The target is the uncharacterized protein y4wH from Sinorhizobium fredii.

Target sequence: MKHIVATLFGILFATAANAAGDSHVLASFPELERALTTGKPVTVTVDLGMCTPATSDTPSTKTRGGVSIDGYRITSDGTLAFADQHFTIDRDGKPVIQFLRYRIRPDGGAEFTMVVFNVPSYERKGTSRVYKCSIGHGLSFFSSQ

Starting binder sequence: MSEEEELDEEFERLFREMLREYERNYNDPQIKRLLREMYREFKKSKDKKAFLNALKIMKEMFFFE

All structures and effects on binding described here are computed predictions, not laboratory measurements.

## Trial 1: position 61

Binder M61, in helix 3, rests against target F99, L100, R101, T113 and V115. What does M to Y at position 61 do?

Result: It scores slightly above the starting design and becomes the template, the best design so far, on which further substitutions are made. Y61 touches the same residues, suggesting that this patch of strands has room for a ring. Binder E21 and E60 gain salt bridges to target R73 and R101, respectively.

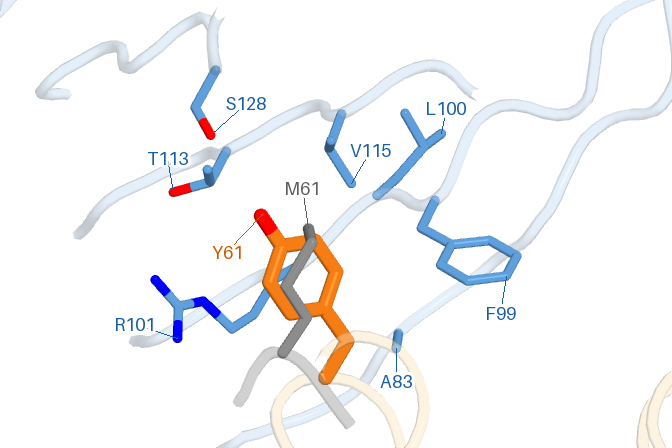
M to Y at position 61 near target F99, R101 and V115, with the old side chain gray, the new one orange and target residues blue. Only one of the repeated predictions is pictured each time, with dashes for its possible hydrogen bonds; the discussion ignores those that don't recur across predictions.

## Trial 2: position 62

Binder F62, in helix 3, lies against target A83, D84, Q85 and F99. Does adding a hydroxyl, through F to Y at position 62, help?

Result: The substitution is predicted to impair binding and is dropped. Y62 keeps those neighbors and adds hydrogen bonds to D84 and Q85, while binder Y26 and Y61 lose target G71 and T113, respectively. The contacts do not clearly explain the decline.

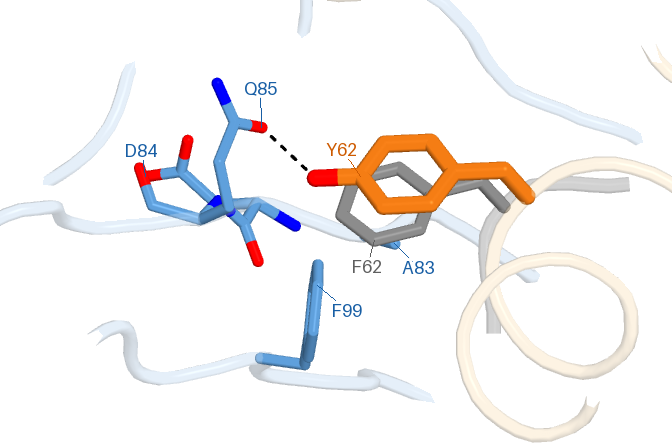
F to Y at position 62, beside target A83, D84, Q85 and F99.

## Trial 3: positions 62 and 64

Binder F62 still touches target A83, D84, Q85 and F99, while F64, in the binder's tail, only grazes target R73 and T75. What if F to Y at position 62 comes with F to P at position 64?

Result: The pair scores far above the template, and both are kept. Y62 hydrogen-bonds to target Q85. P64 nestles against target T75, A81 and R103, with a backbone hydrogen bond to R73. Since Y62 alone scores lower, proline makes the difference, perhaps because its compact ring stiffens the tail against the strands.

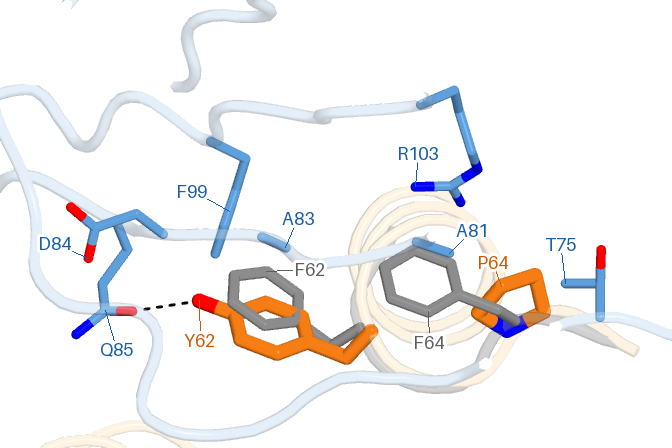
F to Y at position 62 and F to P at position 64, with target T75, A81, Q85 and R103.

## Trial 4: positions 58 and 60

In helix 3, binder M58 touches target F99, and binder E60 forms salt bridges with target R101 and R103. How do M to F at position 58 and E to W at position 60 fare?

Result: The design is far less likely to bind, by the model, so the template stays. The binder cannot be placed reliably, leaving its contacts unknown. Added bulk, lost charge or both could be responsible.

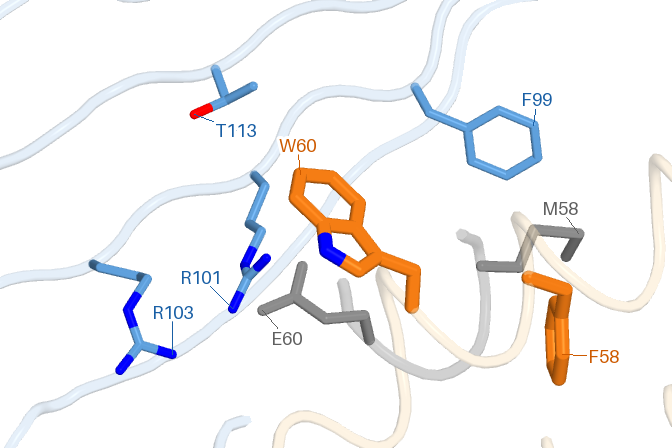
M to F at position 58 and E to W at position 60, near target F99, R101 and R103.

## Trial 5: positions 34 and 41

In helix 2, binder L34 meets target F87, I97 and F99, and binder E41 meets target P120. What follows from L to M at position 34 and E to F at position 41?

Result: Predicted binding is about unchanged, and neither is kept. M34 retains I97 and F99 but not F87, and F41 still touches only P120. The ring apparently finds no extra surface to cover.

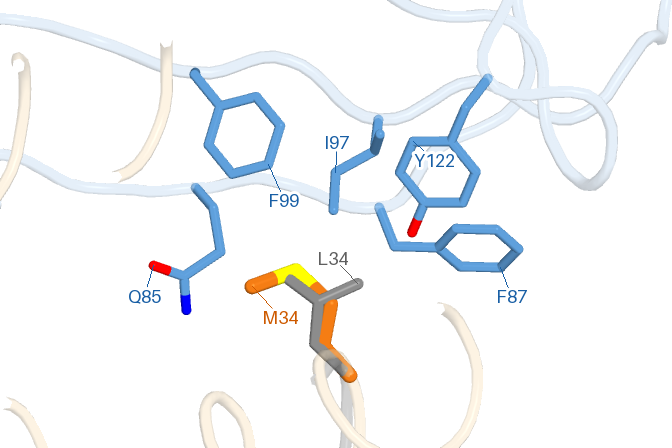
L to M at position 34, near target F87, I97 and F99.

## Trial 6: positions 37, 41 and 51

Binder E37, in helix 2, has no stable target partner. Binder E41 touches target P120, and binder F51, in helix 3, touches target S121 and Y122. What about E to R at position 37, E to D at position 41 and F to V at position 51?

Result: Together they are predicted to improve binding, and all enter the template. R37 reaches target F87, D41 touches P120 and hydrogen-bonds to Y122, and V51 keeps Y122. Arginine often lies well on aromatic rings, and the shorter acid may suit the tyrosine hydroxyl, but the contributions cannot be separated.

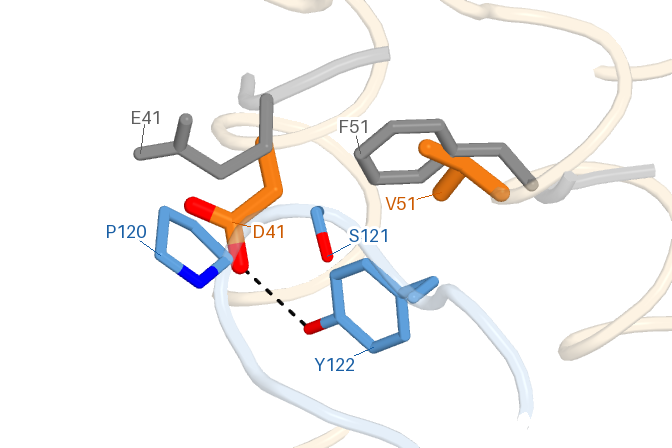
E to D at position 41 and F to V at position 51, beside target P120, S121 and Y122.

## Trial 7: positions 28 and 41

Binder D28, in a loop, sits near the similarly charged target D70. Binder D41 touches target P120 and hydrogen-bonds to Y122. What happens with D to A at position 28 and D to V at position 41?

Result: The design scores below the template and is set aside. A28 has no lasting contact, and V41 touches both target residues without the hydrogen bond. Losing that bond may outweigh any relief from charge repulsion.

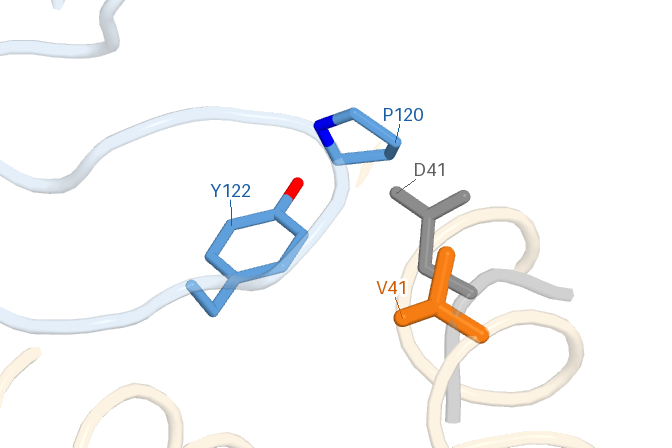
D to V at position 41, with target P120 and Y122.

## Trial 8: position 38

Binder M38, in helix 2, leans on target Y122. Does M to L at position 38 matter?

Result: The design scores about level with the template, so M38 stays. L38 also leans on Y122, suggesting that either nonpolar side chain serves.

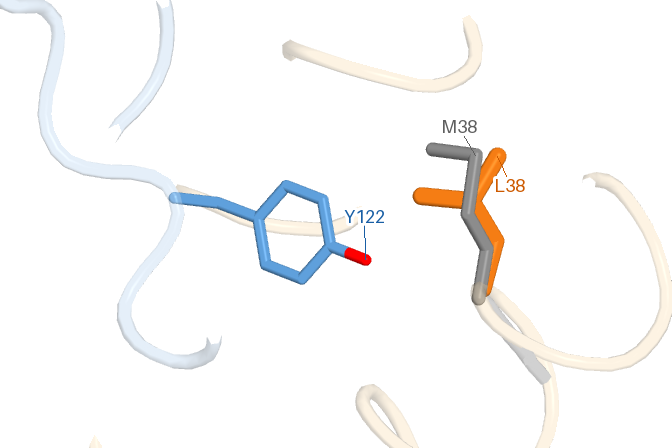
M to L at position 38, next to target Y122.

## Trial 9: position 18

Binder M18, in helix 1, makes no consistent contact with the target. What comes of M to L at position 18?

Result: By the model, binding is about as likely as before, and the template stands. L18 finds no partner either, which probably explains the indifference.

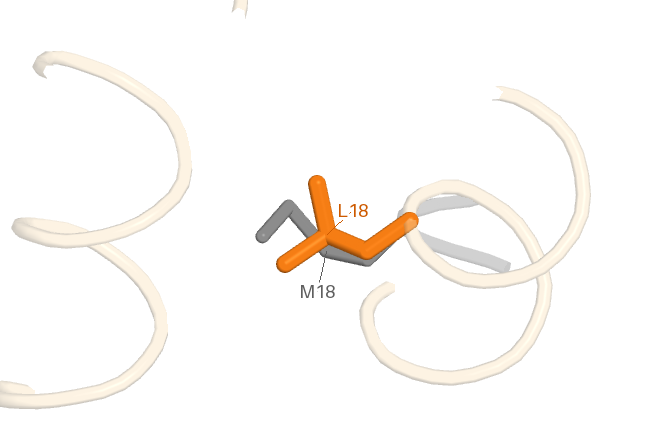
M to L at position 18, with no target residue close enough to draw.

## Trial 10: positions 57 and 65

Binder I57, in helix 3, touches target F117, and the binder's terminal E65 brushes target T75 and S76. How do I to V at position 57 and E to Q at position 65 compare?

Result: Predicted binding hardly moves, and neither is adopted. V57 still reaches F117, and Q65 hydrogen-bonds to S76 through the backbone. These bonds may add little, or the two substitutions may offset each other.

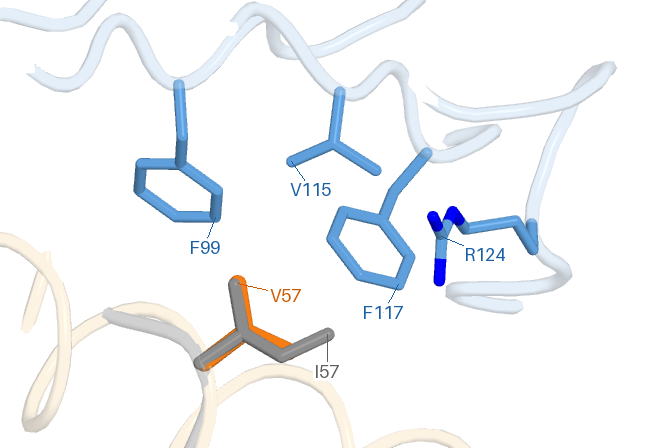
I to V at position 57, near target V115, F117 and R124.

## Trial 11: positions 26 and 61

Binder Y26, in a loop, lies on target D70 and G71. Binder Y61 covers target F99, L100, R101 and V115. What is the effect of Y to Q at position 26 and Y to E at position 61?

Result: The pair is predicted to impair binding greatly and is discarded. The binder shifts, and Q26 holds no contact. E61 takes over binder E60's salt bridge to R101 but leaves F99 and L100. Lost aromatic packing at either site may be the cause.

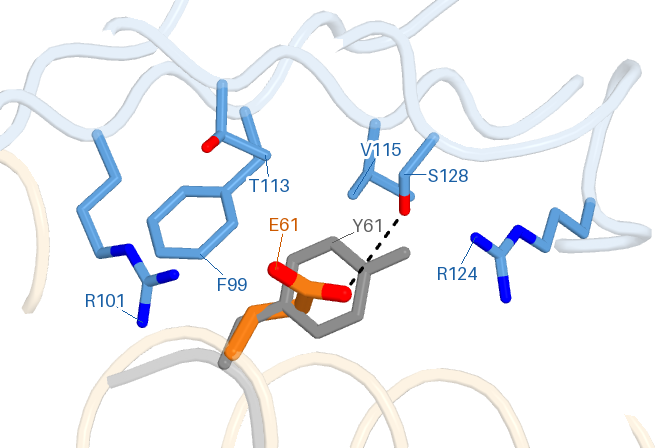
Y to E at position 61 near target F99, R101, V115 and S128, with the old binder laid onto the new pose.

## Trial 12: position 62

Binder Y62 touches target A83 and D84 and hydrogen-bonds to Q85. What does Y to H at position 62 change?

Result: It scores roughly even with the template, which keeps Y62. H62 retains A83 and a hydrogen bond to Q85, so a smaller polar ring seems adequate.

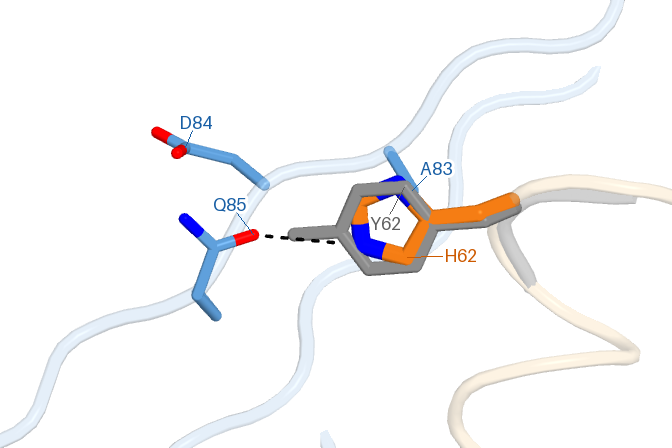
Y to H at position 62, beside target A83, D84 and Q85.

## Trial 13: positions 30 and 60

Binder Q30, in helix 2, skims target Q85, while binder E60 pairs with target R101 and R103. Do Q to H at position 30 and E to Y at position 60 help?

Result: This design is less likely to bind, by the model, and is not kept. H30 still only skims Q85. Y60 touches and hydrogen-bonds to R101, but both salt bridges disappear, plausibly causing the decline.

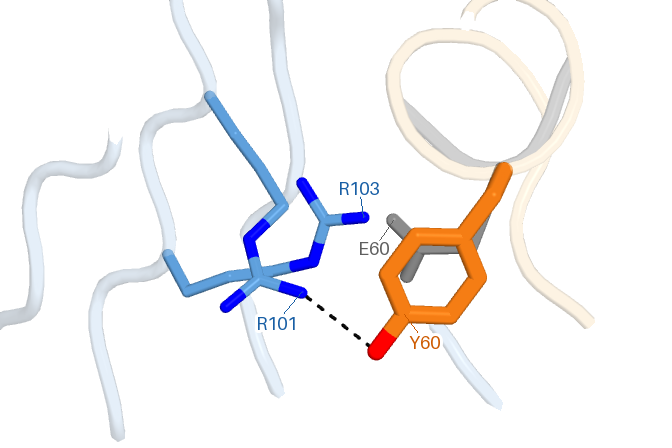
E to Y at position 60, with target R101 and R103.

## Trial 14: positions 30 and 65

Binder Q30 makes only light contact with target Q85, as binder E65 does with target T75 and S76. What about Q to R at position 30 with E to Q at position 65?

Result: The pair scores above the template and is kept. R30 forms a salt bridge with target D84 and a hydrogen bond to Q85's backbone, while Q65 bonds backbone to backbone with S76. Binder N27 and D28 gain backbone hydrogen bonds to target D70. Since the pair containing Q65 in trial 10 is neutral, R30 is the likelier contributor, though it is never tested alone.

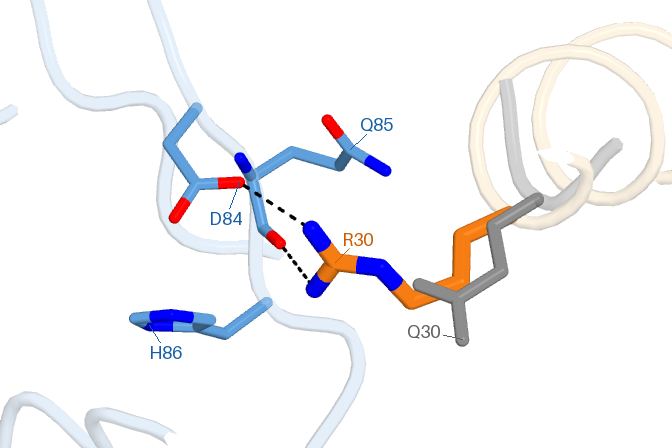
Q to R at position 30, near target D84, Q85 and H86.

## What the target wants

The best design overall comes from trial 14 and scores far above the start.

Final sequence: MSEEEELDEEFERLFREMLREYERNYNDPRIKRLLRRMYRDFKKSKDKKAVLNALKIMKEYYFPQ

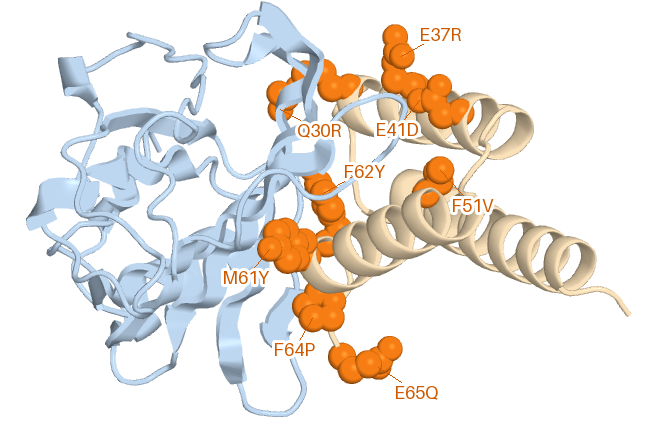
The final complex, with the target pale blue, the binder pale orange and side chains that differ from the start as orange spheres.

The predictions favor a binder that covers the target's nonpolar strand residues I97, F99, V115 and F117 with hydrophobic or aromatic side chains, here L34, A54, I57, M58 and Y61. They strongly favor proline at binder position 64, alongside a polar ring, Y or H, at 62. Around target Y122, they accept M or L at 38 and favor D41 and V51, introduced together with R37 against target F87.

Complementary charges also appear favored: an acid at binder position 60 for target R101 and R103, and arginine at 30 for target D84. The predictions argue against Y62 without P64, bulky rings at both 58 and 60, and replacing both Y26 and Y61 with nonaromatic polar residues. Designs lacking the acid at 60, or giving up D41, also score lower, although each carries a second substitution.